# Reshaping a minibinder for a Spiruromorpha ferroxidase

The target was a ferroxidase from Spiruromorpha: MLRRRLFTALVNMRPFLKERHLSSELSEDEYEKLANETLNKLADYLDSFPDRFSCDRDYDVNSSMGVVTAKIGRKAGTYVINKQTPNRQIWLSSPLSGPKRFDLVDQKWICTRDNISLDILLNNEFRKIFETEKIDFSICL

The starting binder was: GDEDIKRYVEAVIELAKENGYDVSNLDPVVLEQAARHGLEDDDGLVMFFMLLPQLLGTEPENVPEEVIERIDDLLEEVAEAQ

Predicted starting complex, target first:
């Protein structure tokens, strides 16, 4: 099955991919600073939502190990946003739109497949979930 | 379906414990969603196998190959049952 071969190849190629610098214009240190700032601001913004909006009682935001987890509720699901240092990317697991990968382009996190920025994607999805136009992820992305 | 994925994630967490990893950052809900994406999408598959070592506090290359192969075999069993 292609999945097993893909996983094995990726694990064996991680040091090699790091050397190739698929997003080679950023040093690891520059990427880490920008990615950490992004994740910290994102987690803080999401953590403010219960004070501003009606949230499910199970609403919870956690940040650990370079991973931000936002449990929105039983219906809306869980958002996972994490840094991926070898690729100089931020990865998103959206319960609505599935897995996405973002490159840093001109100070914006841009989806590799459709060129939608992370703030626009999250605005569209969260504004639908919370039924409000008052959510704006551009303040942290 | 969903019950197969839940059992898979429980097995992965137990395997990590058996191999001496700190599993306190392994949220079953997060792993279930990542595994579900991995069954449906190649980007999701990459995401799952890169996220797990990150949450264990280790590098992917430091996880013994036999552990990786067991995790992959279990996921393929879930895929075949779908």
């Amino acid at each position: 099955m292609l999945r097993r071969r893909l996983f094995t190849a990726l694990v064996n190629m991680r040091p090699f991919l790091k050397e190739r610098h698929l997003s080679s214009e950023l040093s690891e240190d520059e990427y880490e600073k920008l990615a950490n700032e992004t994740l910290n601001k994102l987690a803080d913004y999401l953590d403010s939502f219960p004070d501003r909006f009606s949230c499910d009682r199970d609403y919870d935001v956690n940040s650990s190990m370079g991973v931000v987890t936002a449990k929105i509720g039983r219906k809306a699901g869980t958002y996972v946003i994490n840094k991926q240092t070898p690729n100089r990317q931020i990865w998103l697991s959206s319960p609505l739109s599935g897995p996405k990968r973002f490159d840093l382009v001109d100070q914006k996190w841009i989806c590799t497949r459709d060129n939608i920025s992370l703030d626009i994607l999250l605005n569209n999805e969260f504004r639908k979930i919370f039924e409000t136009e008052k959510i704006d992820f551009s303040i942290c992305l | 379906g969903d019950e197969d994925i839940k059992r898979y994630v429980e097995a992965v967490i137990e395997l990590a414990k058996e191999n001496g990893y700190d599993v306190s950052n392994l949220d079953p809900v997060v792993l279930e969603q990542a595994a579900r994406h991995g069954l449906e999408d190649d980007d999701g598959l990459v995401m799952f196998f890169m996220l797990l070592p990150q949450l264990l506090g280790t590098e992917p290359e430091n996880v013994p190959e036999e552990v990786i192969e067991r995790i992959d075999d279990l996921l393929e069993e879930v895929a075949e049952a779908q």

All structures and binding outcomes here were computed rather than measured.

## 1. His37, Asp43 and Met47

The first design changed the binder's histidine 37 to methionine, aspartate 43 to glutamate and methionine 47 to phenylalanine. The originals contacted, respectively, target Ser93, Arg101 and Trp91, among others. These replacements probably impaired binding severely. No reliable pose emerged to explain why, and the starting binder remained the baseline.

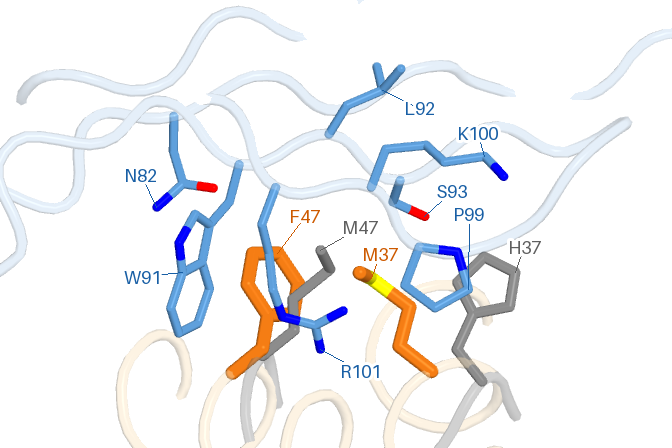
Methionine 47 to phenylalanine and histidine 37 to methionine (old side chains gray, new orange), with target Trp91, Ser93 and Pro99 in blue. Dashes in these pictures mark polar contacts in a single prediction; the discussion ignores those that don't recur across predictions.

## 2. Asp41, Glu61 and Ile68

Next came aspartate 41 to leucine, glutamate 61 to valine and isoleucine 68 to leucine. Only Asp41 had steadily touched the target, at Pro99. Our model estimated that binding fell sharply, and it could not place the binder confidently.

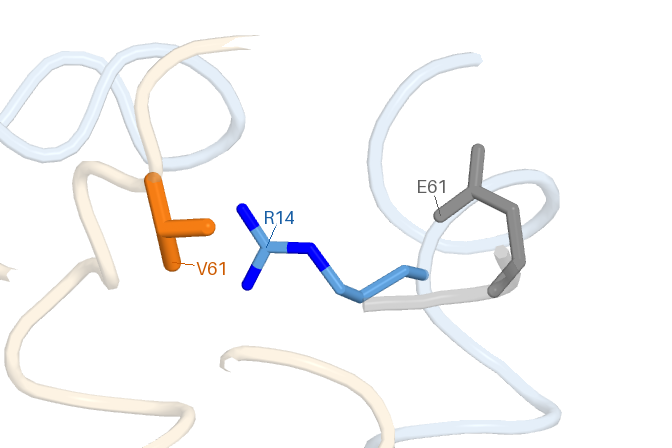
Glutamate 61 to valine, overlaid on the earlier pose, with target Arg14.

## 3. Gly38, Gln54 and Glu61

This design changed glycine 38 to leucine, glutamine 54 to methionine and glutamate 61 to aspartate. Gln54 had hydrogen-bonded to the target's Asn82, Gln84 and Met65 backbone. Compared with the baseline, predicted affinity dropped steeply. The pose was uncertain, but methionine's inability to reproduce those bonds may have mattered.

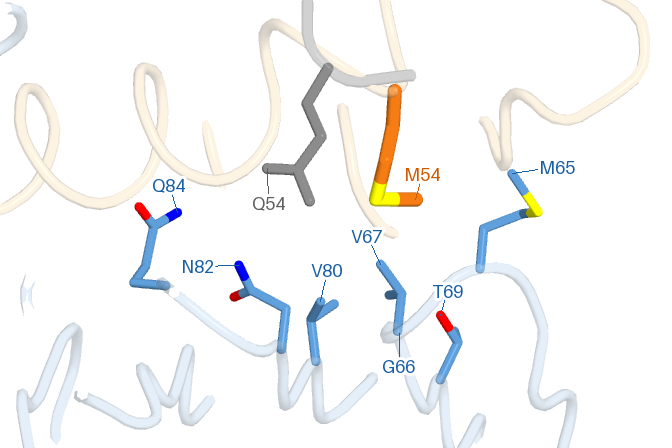
Glutamine 54 to methionine, with target Met65, Asn82 and Gln84.

## 4. Gly38, Leu55 and Glu76

The replacements were glycine 38 to asparagine, leucine 55 to glutamate and glutamate 76 to lysine. Leu55 had rested against target Val67. Modelled affinity stood far below the baseline's. No dependable pose emerged, though a charge beside nonpolar valine could be costly.

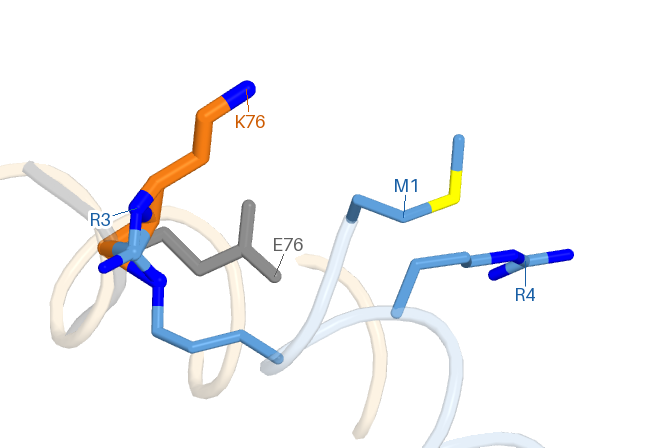
Glutamate 76 to lysine, with target Met1, Arg3 and Arg4.

## 5. Met47 and Gly57

Methionine 47 to leucine accompanied glycine 57 to valine. Met47 had leaned on target Trp91, Ser93 and Pro99, while Gly57 grazed target Met65. The pair probably weakened binding greatly. With the pose unresolved, the cause stayed unclear.

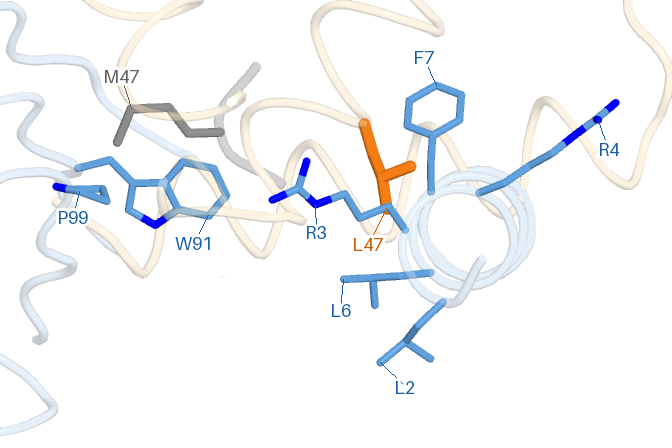
Methionine 47 to leucine, overlaid on the earlier pose, with target Leu6, Trp91 and Pro99.

## 6. Glu40, Asp41 and Asp43

This design changed glutamate 40 to isoleucine, aspartate 41 to serine and aspartate 43 to glutamate. Asp41 had touched target Pro99, and Asp43 had formed salt bridges with target Arg101 and Arg113. Our model estimated that binding diminished. Glu43 kept those bridges, while Ile40 and Ser41 only brushed target Arg5. Removing two negative charges near that arginine may have hurt.

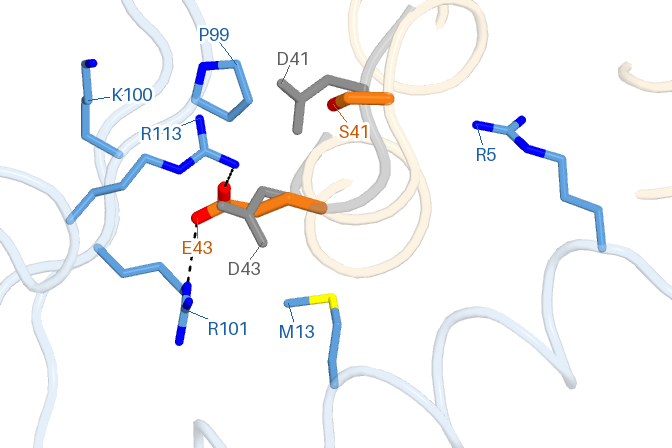
Aspartate 43 to glutamate and aspartate 41 to serine, with target Arg5, Arg101 and Arg113.

## 7. Met47, Glu66 and Glu77

Methionine 47 to phenylalanine returned, with glutamate 66 to serine and glutamate 77 to alanine. Only Met47, on helix 3, had held steady target contacts, around Trp91. Against the baseline, this binder showed a predicted gain in affinity, and it became the new baseline. Phe47 lay against target Trp91, Leu92 and Ser93. Its aromatic ring plausibly suited that patch, although no design isolated its effect.

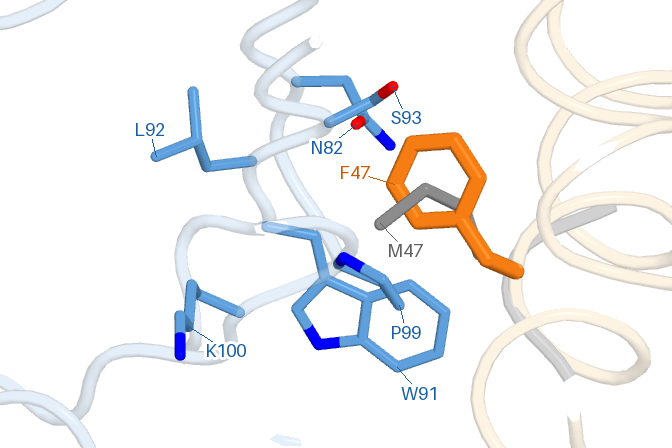
Methionine 47 to phenylalanine, with target Trp91, Leu92 and Ser93.

## 8. Ala16, Ala34 and Glu69

Alanine 16 to leucine, alanine 34 to glutamine and glutamate 69 to aspartate altered residues without lasting target contacts. Predicted affinity stood above the baseline's, and all three were carried forward. From helix 2, Gln34 reached target Val80 and hydrogen-bonded to target Ser93, which binder Gln33 released. The binder's backbone at 38 and 41 also bonded to target Arg5. Glutamine's reach and polar tip may have helped.

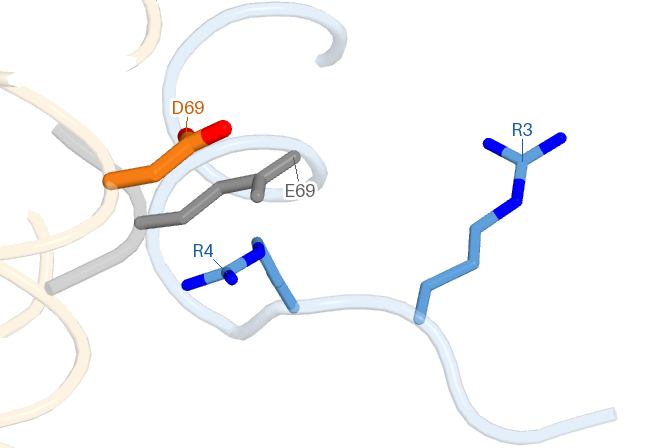
Glutamate 69 to aspartate, with target Arg3 and Arg4.

## 9. Leu26, His37 and Asp43

Next came leucine 26 to phenylalanine, histidine 37 to methionine and aspartate 43 to glutamate. His37 had touched target Ser93, and Asp43 had bridged target Arg101 and Arg113. The combination probably made little difference to binding and was not kept. Met37 added target Gly98 and Pro99, while Glu43 gained target Met13 but lost Arg113, perhaps an even trade.

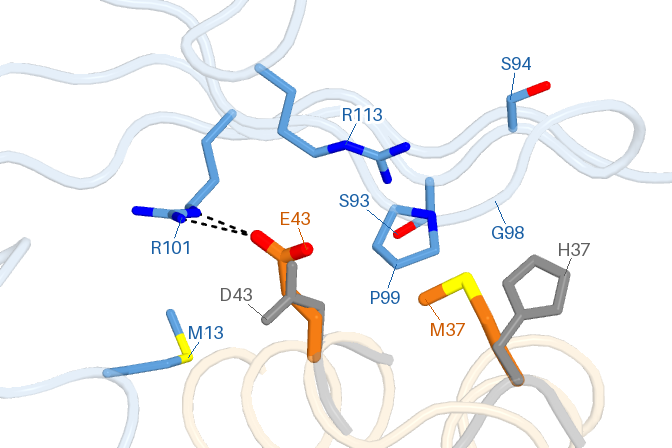
Aspartate 43 to glutamate and histidine 37 to methionine, with target Ser93, Pro99, Arg101 and Arg113.

## 10. Val23, Gln34 and Asp43

This design changed valine 23 to threonine, glutamine 34 to aspartate and aspartate 43 to glutamate. Gln34 had spanned target Val80 and Ser93. Our model estimated much weaker binding. Glu43 preserved the salt bridges, but Asp34 lost Val80 while still bonding to Ser93, suggesting that a short, charged side chain fitted poorly there.

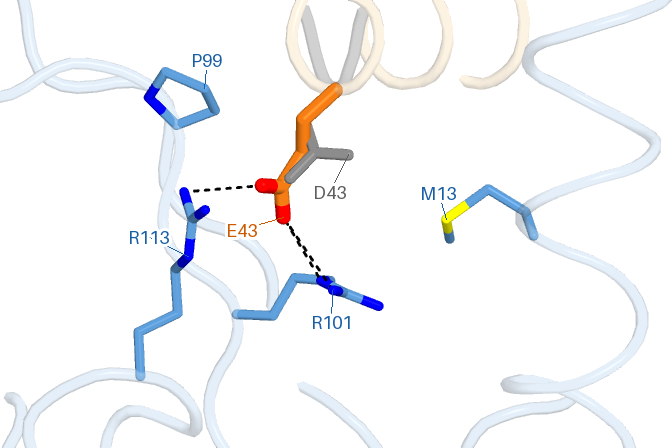
Aspartate 43 to glutamate, with target Pro99, Arg101 and Arg113.

## 11. Gly44 and Val46

Glycine 44 to tyrosine accompanied valine 46 to lysine. Gly44 had grazed target Pro99, and Val46 had nestled among target Ala9, Leu10, Met13 and Trp91. Relative to the baseline, predicted affinity fell heavily. The binder shifted, with Tyr44 against target Ser93 and Pro99 and Lys46 retaining only Met13. Added bulk and charge likely disrupted the nonpolar fit.

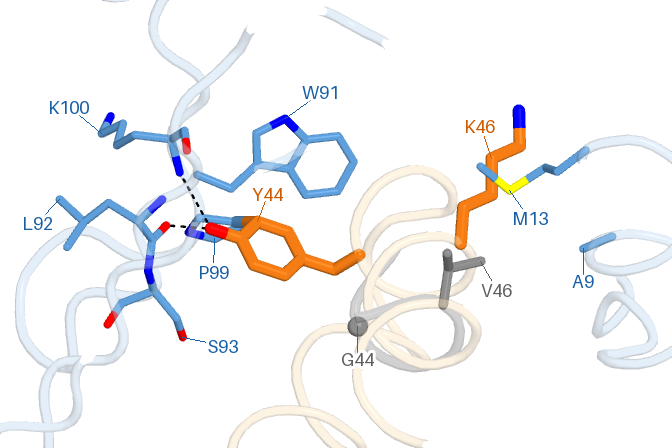
Valine 46 to lysine and glycine 44 to tyrosine, with target Met13, Trp91 and Pro99.

## 12. Asp43, Gln54 and Leu55

The replacements were aspartate 43 to isoleucine, glutamine 54 to valine and leucine 55 to valine. On the target, Asp43 had engaged Arg101 and Arg113, Gln54 Asn82 and nearby backbone, and Leu55 Val67. Computed affinity stood far below the baseline's. The pose was unreliable, but losing side chains capable of salt bridges and hydrogen bonds plausibly contributed.

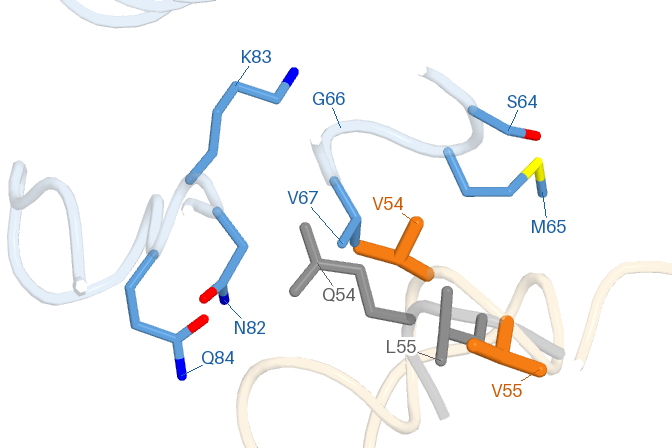
Glutamine 54 to valine and leucine 55 to valine, overlaid on the earlier pose, with target Met65, Val67 and Asn82.

## 13. His37, Asp43 and Leu45

This design changed histidine 37 to phenylalanine, aspartate 43 to proline and leucine 45 to arginine. Their respective target partners had included Ser93, Arg101 and Arg5. Binding probably suffered badly. No trustworthy pose emerged, though making the binder more positive near arginines may have been unfavorable.

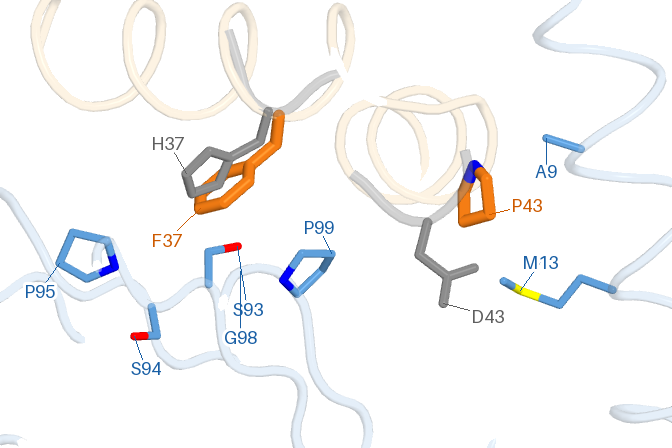
Histidine 37 to phenylalanine and aspartate 43 to proline, overlaid on the earlier pose, with target Met13, Ser93 and Pro99.

## 14. Leu39 and Leu45

Leucine 39 to tyrosine accompanied leucine 45 to glutamate. Leu39 had skimmed target Arg5, while Leu45 pressed against Arg5 and Leu6. Our model estimated a large drop in binding. Glu45 met target Arg3 instead, and binder Asp41 and Asp42 lost their bonds to Arg5. Leucine's nonpolar packing may have held this region together.

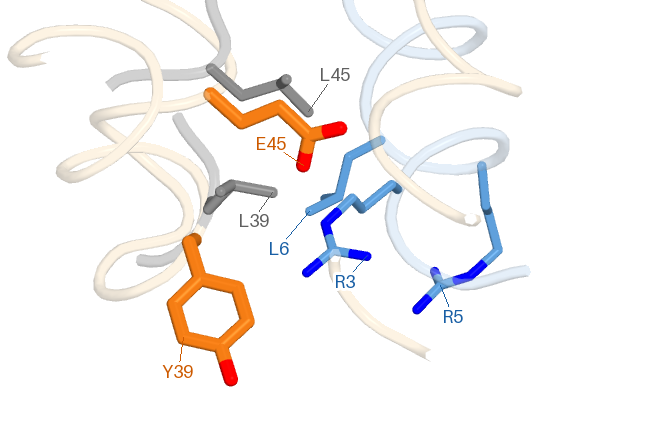
Leucine 45 to glutamate and leucine 39 to tyrosine, with target Arg3, Arg5 and Leu6.

## 15. Val23 and His37

Next came valine 23 to threonine and histidine 37 to aspartate. Only His37 had consistently touched the target, at Ser93. Compared with the baseline, this binder showed a large predicted loss of affinity. Asp37 hydrogen-bonded to Ser93, but contacts with target Arg5, Ser64 and Val80 disappeared elsewhere. One polar bond perhaps could not repay the cost of shielding a charge from water.

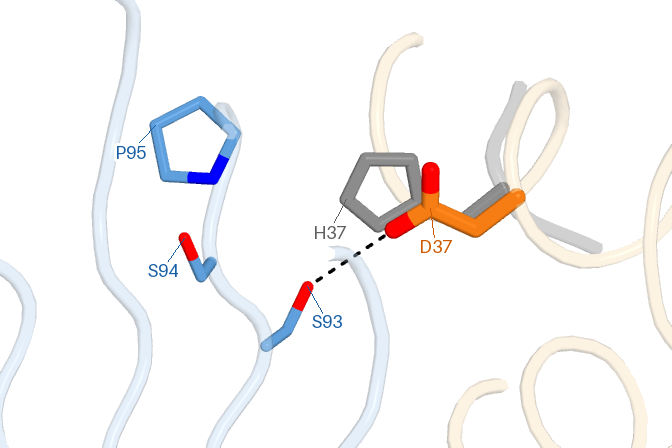
Histidine 37 to aspartate, with target Ser93, Ser94 and Pro95.

## 16. Ala11, Phe47 and Arg70

This design changed alanine 11 to glycine, phenylalanine 47 to methionine and arginine 70 to lysine. Only Phe47 had steadily engaged the target, by now at Trp91, Leu92 and Pro99 through Arg101. Expected affinity stood far below the baseline's. Met47 kept just Trp91 and Pro99, suggesting that the ring mattered, although glycine could also have destabilized helix 1.

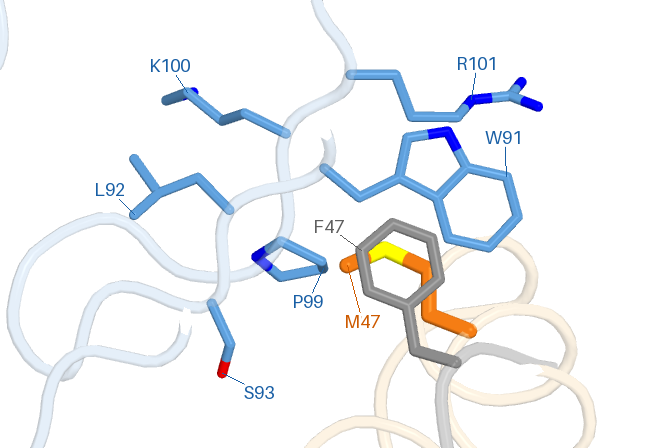
Phenylalanine 47 to methionine, with target Trp91, Leu92 and Pro99.

## 17. Val30, Val46 and Phe49

The replacements were valine 30 to phenylalanine, valine 46 to asparagine and phenylalanine 49 to tyrosine. The originals had touched, respectively, the target's Thr69, the patch around Leu10, and Leu6. Together the replacements probably impaired binding greatly. The binder moved: Phe30 met target Thr78, Val80 and Ser93, Asn46 left its patch for Leu6, and Tyr49 disengaged. Like lysine, asparagine seemed too polar for position 46.

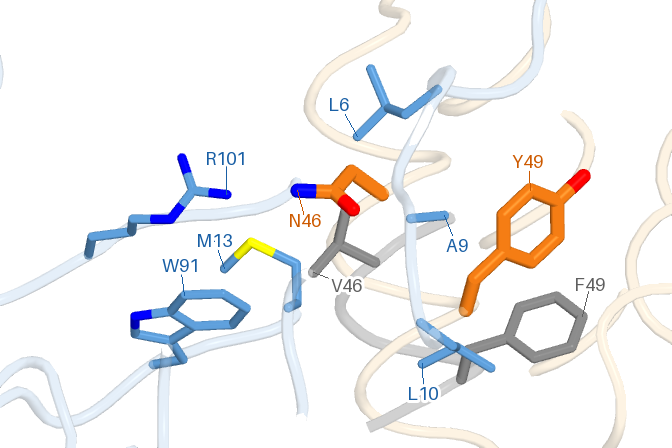
Valine 46 to asparagine and phenylalanine 49 to tyrosine, with target Leu6, Leu10 and Trp91.

## 18. His37 and Asp41

Histidine 37 to methionine accompanied aspartate 41 to serine. His37 had touched target Ser93, and Asp41 target Arg5 and Pro99. Our model estimated that the pair boosted binding, and both were kept. Met37 lay against target Ser93 and Ser94, while Ser41 lost Pro99 but preserved the backbone bond to Arg5. Flexible methionine may have fitted better, though neither replacement was tested alone.

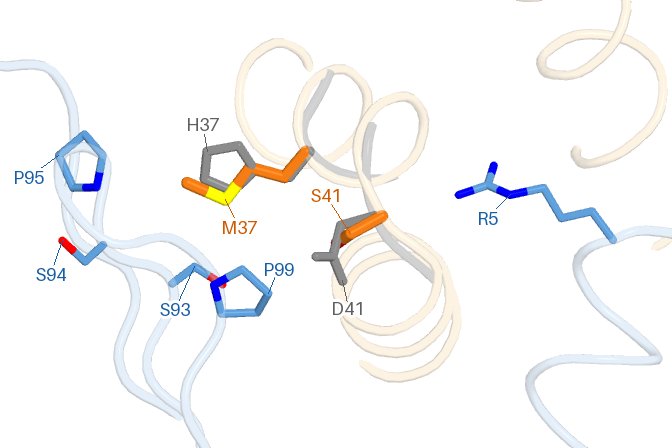
Histidine 37 to methionine and aspartate 41 to serine, with target Arg5, Ser93 and Ser94.

## What this target wants from a binder

Design 18 was the best overall, with a confidently modelled interface and far better predicted binding than the start: GDEDIKRYVEAVIELLKENGYDVSNLDPVVLEQQARMGLESDDGLVFFFMLLPQLLGTEPENVPESVIDRIDDLLEAVAEAQ

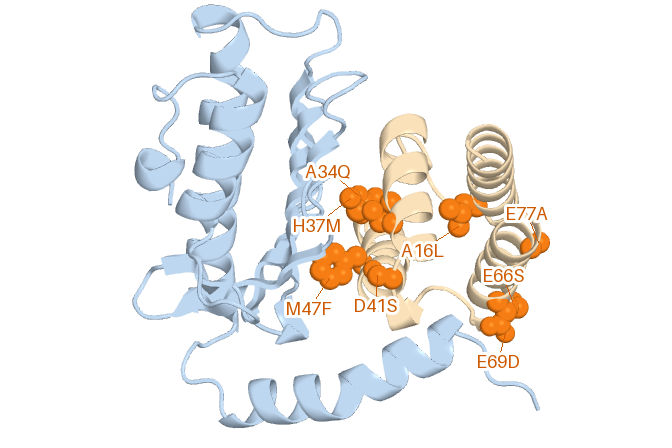
The final complex, with the target pale blue, the binder pale orange and side chains changed from the start as orange spheres.

The predictions favored a nonpolar center on binder helix 3: Leu45 against target Leu6, Val46 beside target Leu10 and Met13, aromatic Phe47 and Met50 on target Trp91, and Leu51 and Leu55 on target Val67.

Around it, they favored acidic side chains facing positive ones: binder Asp27 with target Lys71, Asp42 with Arg5, Asp43 with Arg101 and Arg113, and Asp72 and Asp73 with Arg4. Binder glutamines at 34 and 54 supplied hydrogen bonds, and Met37 was favored together with Ser41.

The predictions argued against charges at binder positions 45 and 55, polar residues at 46, aspartate at 34 or 37, and nonpolar residues at 43 or 54. Because replacements always came in groups, each single-position preference remains an inference.